# Editing an antibody Fv against archaeal ribosomal protein eL18

An exposed arginine, one helical turn from a pair of glutamates, marked the binding site on the target, the archaeal large ribosomal subunit protein eL18. Around it, helices, strands and loops presented a mix of hydrophobic and charged side chains.

Target sequence: MQHRAPTNPELADTIGFLKRKGRQTQTPLWTAVADYLGKSRRSRVVLNLGQVSRHASEGDTVVVPGKVLSSGDPAPKLTIAAFKFSPRALLKVEKAGGRCIPISRLVEENPSGTKVKLLR

Starting antibody Fv: VH: EVQLLESGGGLVQPGGSLRLSCAASGFFFYFSGMSWVRQAPGKGLEWVSSILYDGDRTYYADSVKGRFTISRDNSKNTLYLQMNSLRAEDTAVYYCARGLYLSVRAPSGMDVWGQGTTVTVSS VL: QAVLTQPASLSASPGASASLTCTLRSGISVGSYNIYWYQQKPGSPPQYLLRYKSDSSKQQGSGVPSRFSGSKDASANAGILLISGLQSEDEADYYCMIVHSSSVVFGGGTKLTVL

This is the structural model for those sequences.
Amino acid sequence: MQHRAPTNPELADTIGFLKRKGRQTQTPLWTAVADYLGKSRRSRVVLNLGQVSRHASEGDTVVVPGKVLSSGDPAPKLTIAAFKFSPRALLKVEKAGGRCIPISRLVEENPSGTKVKLLR
Amino acid sequence: EVQLLESGGGLVQPGGSLRLSCAASGFFFYFSGMSWVRQAPGKGLEWVSSILYDGDRTYYADSVKGRFTISRDNSKNTLYLQMNSLRAEDTAVYYCARGLYLSVRAPSGMDVWGQGTTVTVSS
Amino acid sequence: QAVLTQPASLSASPGASASLTCTLRSGISVGSYNIYWYQQKPGSPPQYLLRYKSDSSKQQGSGVPSRFSGSKDASANAGILLISGLQSEDEADYYCMIVHSSSVVFGGGTKLTVL
Repeated sequence: MQHRAPTNPELADTIGFLKRKGRQTQTPLWTAVADYLGKSRRSRVVLNLGQVSRHASEGDTVVVPGKVLSSGDPAPKLTIAAFKFSPRALLKVEKAGGRCIPISRLVEENPSGTKVKLLR
Repeated sequence: EVQLLESGGGLVQPGGSLRLSCAASGFFFYFSGMSWVRQAPGKGLEWVSSILYDGDRTYYADSVKGRFTISRDNSKNTLYLQMNSLRAEDTAVYYCARGLYLSVRAPSGMDVWGQGTTVTVSS
Repeated sequence: QAVLTQPASLSASPGASASLTCTLRSGISVGSYNIYWYQQKPGSPPQYLLRYKSDSSKQQGSGVPSRFSGSKDASANAGILLISGLQSEDEADYYCMIVHSSSVVFGGGTKLTVL
């Protein structure tokens, strides 16, 4: 499943990191996240907070392998990991008692991916 | 392993300038807000400045506004603090610290700290 | 008036518990804030211990023992750091911190002595 390497160096580094960590910890979730991030720009995941909340419950940890936008309201107290967030999405999640982190930070905190929901 | 290493401290006369650097490794610097916090000898912690991950939003303590400038170079994984018009009360150990989570309106709490670099401002 | 006030010192015995307070000034409510706690041993940088906003919104720092916990006393308008089962290595300075008005604000710190 080869395609052009991403031109964004931070995206490329994130993909490489996730592939390495998926192998090191035997965690298929990180490999799956890397694969979604490696898709063409047209195929990359973009979710609004309303979409995230339809598939998440209060207090859940979710990973979005792409960008999170601000339409809709987040479920309370979510931890959302994504590659990118709109500024308004960050604010809404914070006001709802949650937090937004980079995907690499989620791997630091939860290397085994236990109870992490992959949303796409 | 996540590491932060400060450098650039030293002895400087009042009115002088210094530029501190903080080299980051073991995490994706681009995606982290960063802060400078200082501690005068025998005193408590004092926040100096923060910069958000996008580099556009910066925040300063009132005591340093107009004199200090925080900046970052994501290609070098380095945080900077340019300190001008230094005063004796700026004498401290300066720590850089990584933000806990992404924020847009304010700095976040800090989870990883460097070992610090010492700035002494005296005649 | 200082935004955050901590007692300058506290002593407690090994094996006992210590309750460190971080009082917010009048006009701002502890219920609205994440309270961050840091430990600093002599000659070392601060280390992040935990963040507490409520029982459903809290985070333990990496490698921080569960005997460190956070809470709030709404009637005293204070954040609380509880250290149970005190050990000699818990002797350190402890700082609380909040983000207030787009600024990071530290308390003055409490020196905990374990005797």

Residues were numbered sequentially along each chain, not by an antibody scheme. All structures and effects on binding were computed, and none was tested experimentally.

That arginine, target Arg105, initially lay against heavy-chain CDR-H3. In the same loop, Leu102 packed against target Phe85, Leu90, Cys100, Ile101 and Pro102.

## Mutant 1

Binding was evaluated for heavy-chain tyrosine 30 to histidine with serine 32 to glutamine, which hurt predicted binding. In CDR-H1, His30 still packed against target Glu10, and Gln32 hydrogen-bonded to target Arg105, which serine had only grazed. These contacts did not explain the decline.

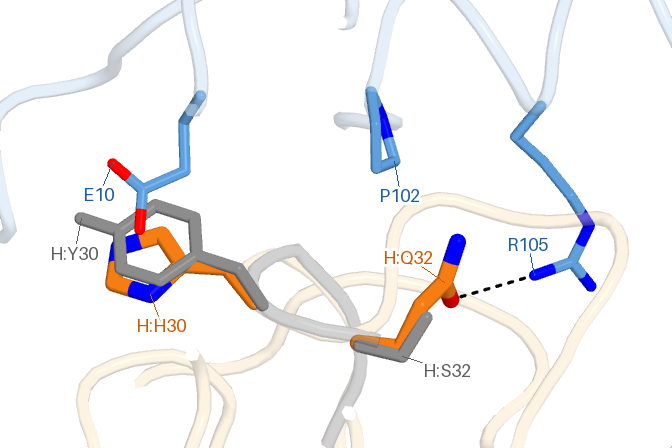
Heavy-chain tyrosine 30 to histidine and serine 32 to glutamine, with old side chains gray, new ones orange, and target Glu10, Pro102 and Arg105 blue. Dashes in these pictures mark polar contacts in a single prediction; some don't hold up in repeat predictions, and the text doesn't count them.

## Mutant 2

The edits were heavy-chain tyrosine 30 to leucine and serine 32 to arginine, and predicted affinity worsened greatly. No reliable pose emerged. Tyr30 had rested on target Glu10, and Arg32 might have repelled target Arg105, but neither edit was tested alone.

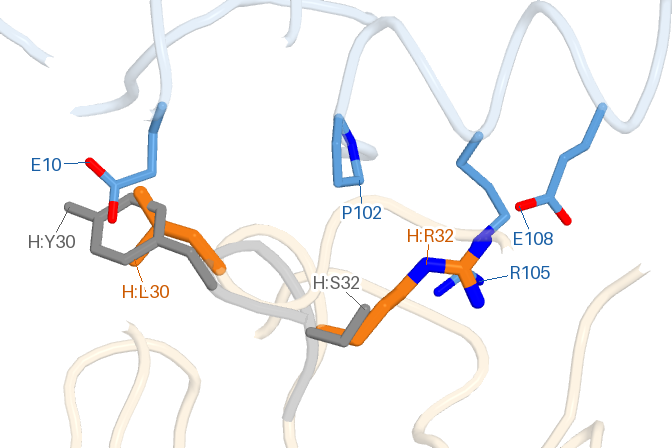
Heavy-chain tyrosine 30 to leucine and serine 32 to arginine, laid onto the earlier pose, with target Glu10 and Arg105.

## Mutant 3

Once heavy-chain phenylalanine 28 to asparagine was introduced, the Fv became a much weaker predicted binder. The CDR-H1 ring had packed against target Asp13, Phe17 and Ser104, whereas the mutant could not be placed confidently. A small polar amide probably could not replace that broad nonpolar surface.

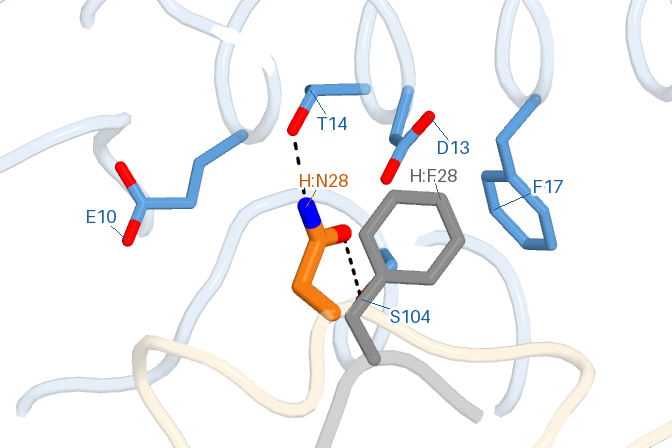
Heavy-chain phenylalanine 28 to asparagine, with target Asp13, Phe17 and Ser104.

## Mutant 4

With heavy-chain serine 103 to arginine, the modeled Fv held the target more firmly. The CDR-H3 serine had scarcely reached target Leu90 and Glu94. The longer, positively charged arginine formed a salt bridge with Glu94, the likely source of the gain. This mutant became the working design.

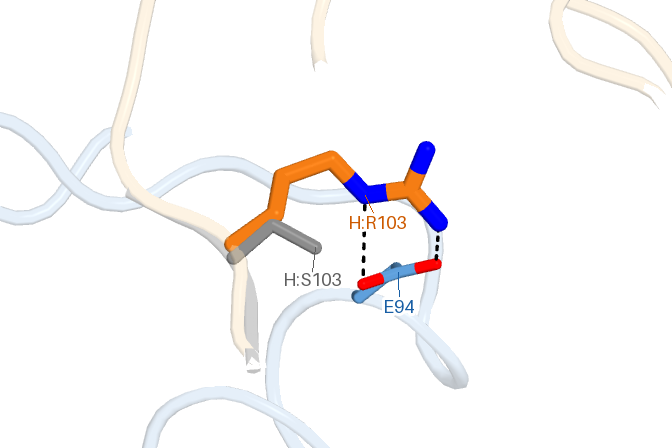
Heavy-chain serine 103 to arginine, with target Glu94.

## Mutant 5

The heavy-chain arginine 103 to asparagine mutant was expected to bind more weakly than the working design. The salt bridge disappeared, leaving only marginal contact with target Leu90 and Glu94. Like serine, asparagine apparently lacked the necessary reach and charge, and Arg103 stayed.

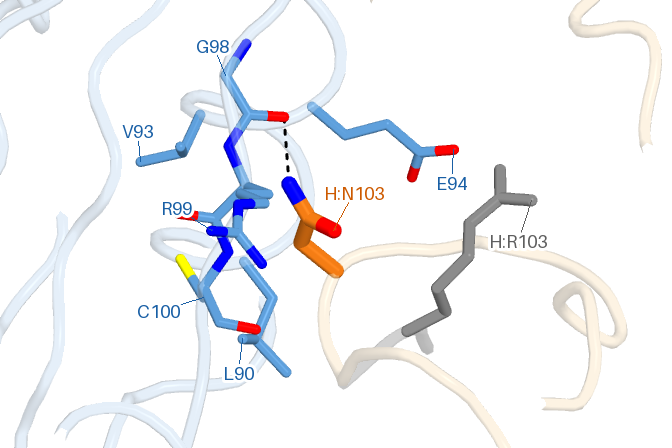
Heavy-chain arginine 103 to asparagine, with target Leu90 and Glu94.

## Mutant 6

When light-chain serine 57 to aspartate was introduced, the computed verdict for binding was impairment. The CDR-L2 serine had hydrogen-bonded to the backbone of target Gly97, which aspartate merely brushed. A carboxylate cannot donate a hydrogen bond, which may explain the loss.

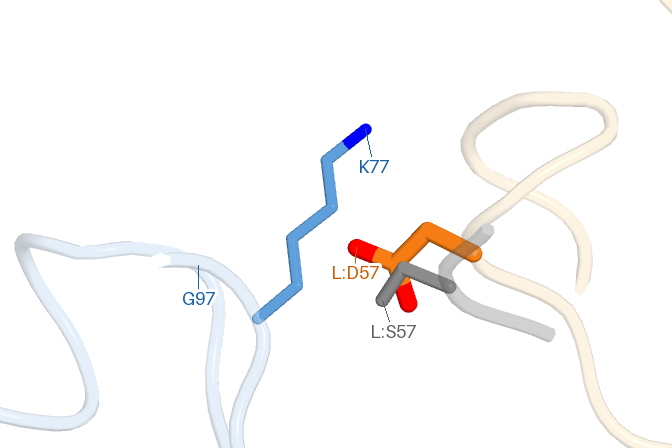
Light-chain serine 57 to aspartate, with target Lys77 and Gly97.

## Mutant 7

Binding was evaluated for heavy-chain arginine 98 to glutamate, which severely hurt predicted binding. This CDR-H3 arginine had formed a salt bridge with target Glu108 and packed against target Arg105 despite their like charges. The mutant had no dependable pose, plausibly because charge reversal removed the bridge.

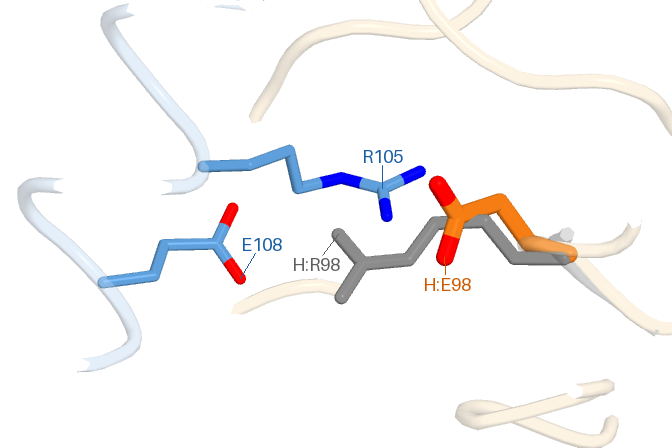
Heavy-chain arginine 98 to glutamate, laid onto the earlier pose, with target Arg105 and Glu108.

## Mutant 8

Heavy-chain arginine 98 to tryptophan was paired with valine 104 to glutamine, and predicted affinity worsened sharply. The pose was uncertain. Tryptophan could not supply a salt bridge to target Glu108, while polar glutamine replaced a valine that had covered target Pro87, Leu90 and Leu91. Either edit could have contributed.

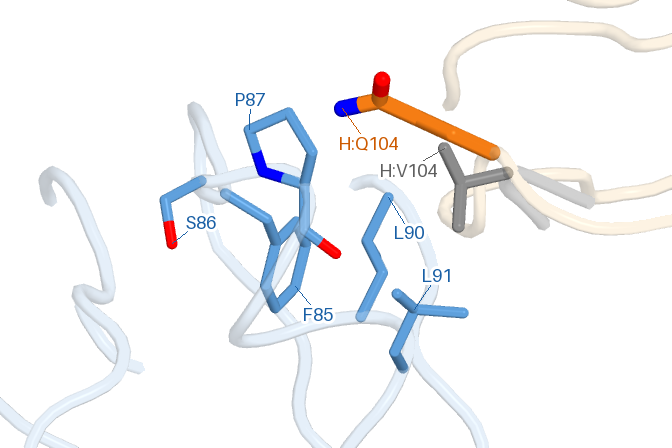
Heavy-chain valine 104 to glutamine, laid onto the earlier pose, with target Pro87, Leu90 and Leu91.

## Mutant 9

Once light-chain serine 57 to glutamine was introduced, the Fv was predicted to bind about as tightly as before. Glutamine kept the hydrogen bond to the target Gly97 backbone, consistent with a donor being useful here. Its added packing against target Lys77 and Gly97 brought no evident benefit, and serine stayed.

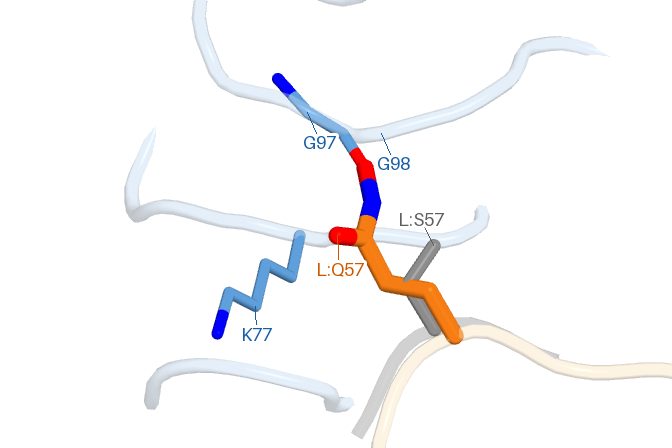
Light-chain serine 57 to glutamine, with target Lys77 and Gly97.

## Mutant 10

With heavy-chain arginine 98 to glutamine, the modeled Fv held the target far less firmly. No trustworthy pose remained. Even a neutral replacement was costly, suggesting that arginine's bridge to target Glu108, and perhaps its packing against target Arg105, anchored the loop.

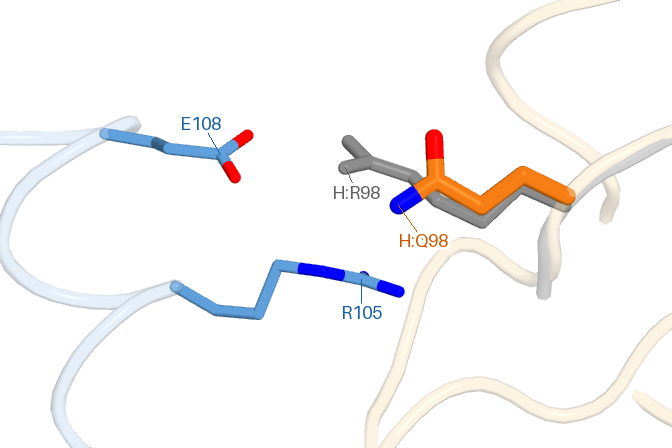
Heavy-chain arginine 98 to glutamine, laid onto the earlier pose, with target Arg105 and Glu108.

## Mutant 11

The mutant combining heavy-chain phenylalanine 28 to methionine and aspartate 111 to serine was expected to bind far more weakly than the working design. Its placement was unresolved. Phe28 had covered target Asp13, Thr14, Phe17 and Ser104, while Asp111 in CDR-H3 only grazed target Arg105. Losing the ring was a plausible cause, but was not isolated.

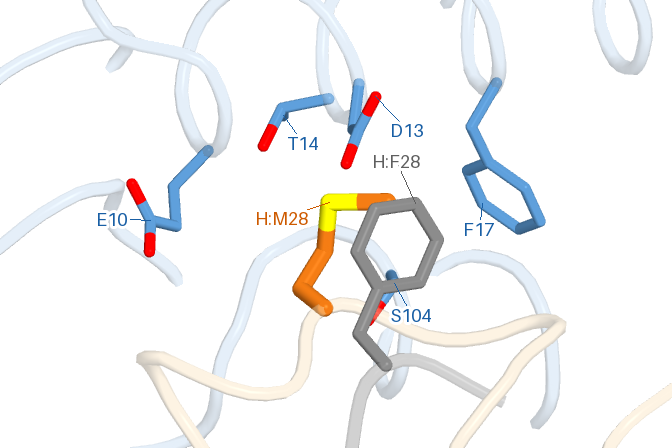
Heavy-chain phenylalanine 28 to methionine, with target Asp13, Thr14, Phe17 and Ser104.

## Mutant 12

When heavy-chain leucine 100 to asparagine and light-chain lysine 53 to arginine were introduced, the computed verdict for binding was improvement. Heavy-chain Asn100 preserved the backbone hydrogen bond to target Arg105. Light-chain Arg53, in CDR-L2, just reached target Glu94, whereas lysine had made no steady contact. These small differences left the gain unexplained, and both edits entered the working design.

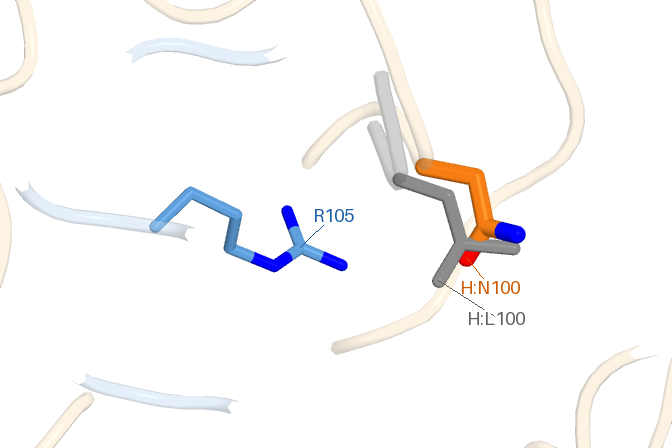
Heavy-chain leucine 100 to asparagine, with target Arg105.

## Mutant 13

Binding was evaluated for heavy-chain phenylalanine 28 to tryptophan with asparagine 100 to glutamine, which greatly hurt predicted binding. Trp28 hydrogen-bonded to target Thr14 and packed against Thr14, Phe83 and Pro102, leaving Asp13, Phe17 and Ser104. Gln100 retained the backbone bond to target Arg105. The larger ring may have fitted poorly, although glutamine could also have contributed.

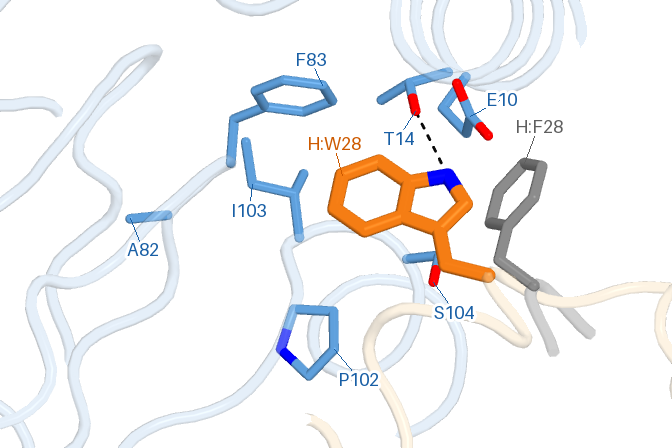
Heavy-chain phenylalanine 28 to tryptophan, with target Thr14, Phe83 and Pro102.

## Mutant 14

The edit was heavy-chain valine 104 to tryptophan, and predicted affinity worsened. The Fv adopted a different pose, with Trp104 against target Ser104, Arg105 and Glu108 and hydrogen-bonded to the last. Tryptophan was perhaps too bulky for valine's place on target Pro87, Leu90 and Leu91.

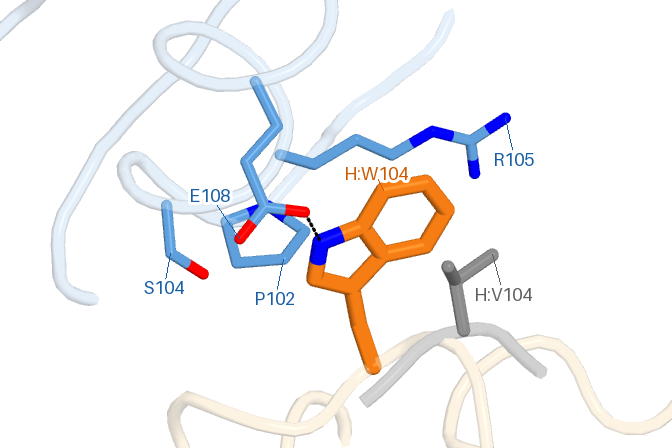
Heavy-chain valine 104 to tryptophan, the old binder laid onto the new pose, with target Ser104, Arg105 and Glu108.

## Mutant 15

Once heavy-chain phenylalanine 31 to lysine and light-chain serine 57 to asparagine were introduced, the Fv became a far weaker predicted binder. The CDR-H1 ring had packed against target Phe83 and Pro102, while the serine by now only skimmed target Gly97. Neither replacement made steady contact. The pose shifted, separating heavy-chain Val104 from target Leu90 and heavy-chain Arg105 from target Leu91. Lysine probably suited the nonpolar patch poorly, though it was not tested alone.

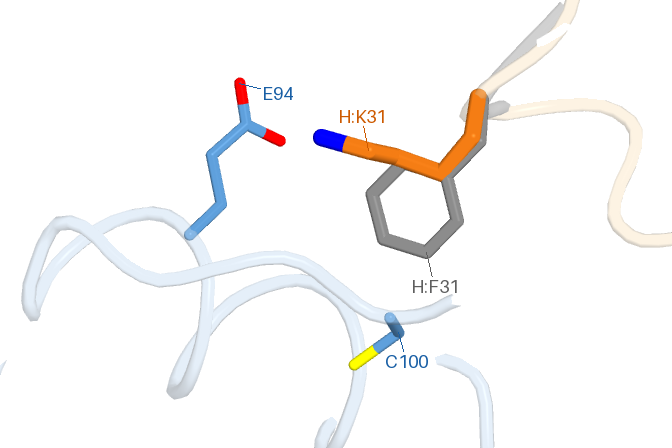
Heavy-chain phenylalanine 31 to lysine, the old binder laid onto the new pose, with target Glu94 and Cys100.

## Mutant 16

With heavy-chain phenylalanine 28 to threonine, the modeled Fv held the target less firmly. Packing against target Asp13, Thr14, Phe17 and Ser104 gave way to a hydrogen bond with Ser104, which apparently could not compensate for the lost ring.

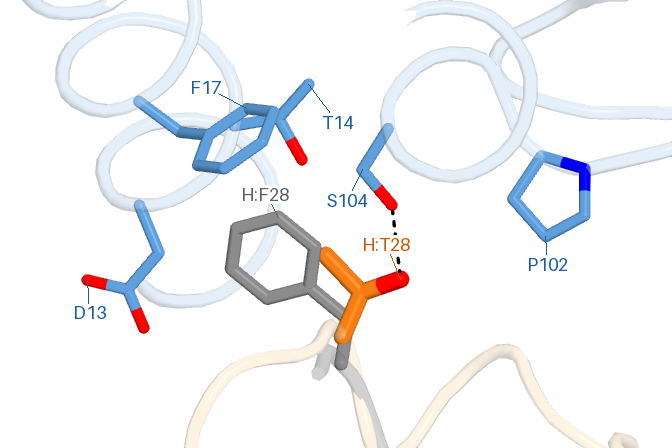
Heavy-chain phenylalanine 28 to threonine, with target Asp13, Thr14, Phe17 and Ser104.

## Mutant 17

The heavy-chain glycine 99 to glutamate mutant was expected to bind far more tightly than the working design. Glu99 kept glycine's backbone hydrogen bond to target Arg105, and the new contacts arose further along CDR-H3. Heavy-chain Asn100 gained backbone and side-chain hydrogen bonds to target Arg99, and heavy-chain Tyr101 gained one to target Glu94. Replacing flexible glycine may have steadied the loop, and the negative charge may have suited the nearby arginines. The edit was kept.

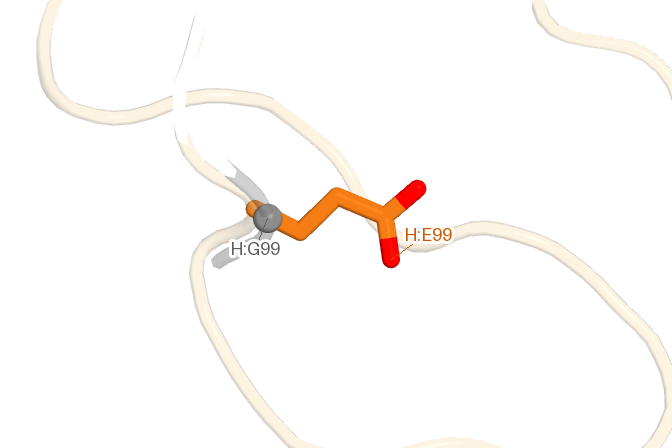
Heavy-chain glycine 99 to glutamate, with no target residue close enough to be drawn.

## The resulting design

Mutant 17 was the best overall, with a confidently modeled interface and far better predicted binding than the start. It carried heavy-chain glycine 99 to glutamate, leucine 100 to asparagine and serine 103 to arginine, plus light-chain lysine 53 to arginine.

Final sequence: VH: EVQLLESGGGLVQPGGSLRLSCAASGFFFYFSGMSWVRQAPGKGLEWVSSILYDGDRTYYADSVKGRFTISRDNSKNTLYLQMNSLRAEDTAVYYCARENYLRVRAPSGMDVWGQGTTVTVSS VL: QAVLTQPASLSASPGASASLTCTLRSGISVGSYNIYWYQQKPGSPPQYLLRYRSDSSKQQGSGVPSRFSGSKDASANAGILLISGLQSEDEADYYCMIVHSSSVVFGGGTKLTVL

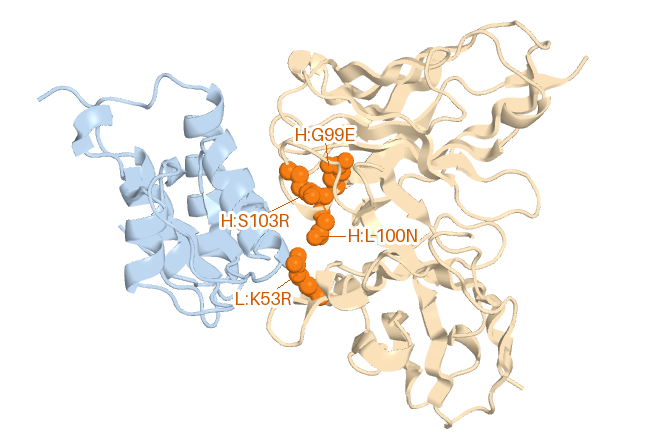
The final complex, with the target pale blue, the binder pale orange, and side chains that differ from the start as orange spheres.

## What the predictions favored

The predictions favored arginines at heavy-chain positions 98 and 103, paired with target Glu108 and Glu94, and glutamate over glycine at position 99. Heavy-chain Asn100 ultimately hydrogen-bonded to target Arg99, although its benefit was never separated from that of light-chain Arg53.

Nonpolar packing complemented these polar contacts. Phenylalanine was preferred at heavy-chain position 28, against the target helix bearing Phe17, and compact valine at position 104, against target Pro87, Leu90 and Leu91. Heavy-chain Phe31 and the unedited Leu102 covered the patch around target Phe85 and Pro102.

The predictions disfavored removing either bridging arginine, small polar residues at heavy-chain position 28, tryptophan at heavy-chain position 104, aspartate at light-chain position 57 and, less certainly, lysine at heavy-chain position 31. They favored hydrogen bonds added around intact hydrophobic packing over those gained at its expense.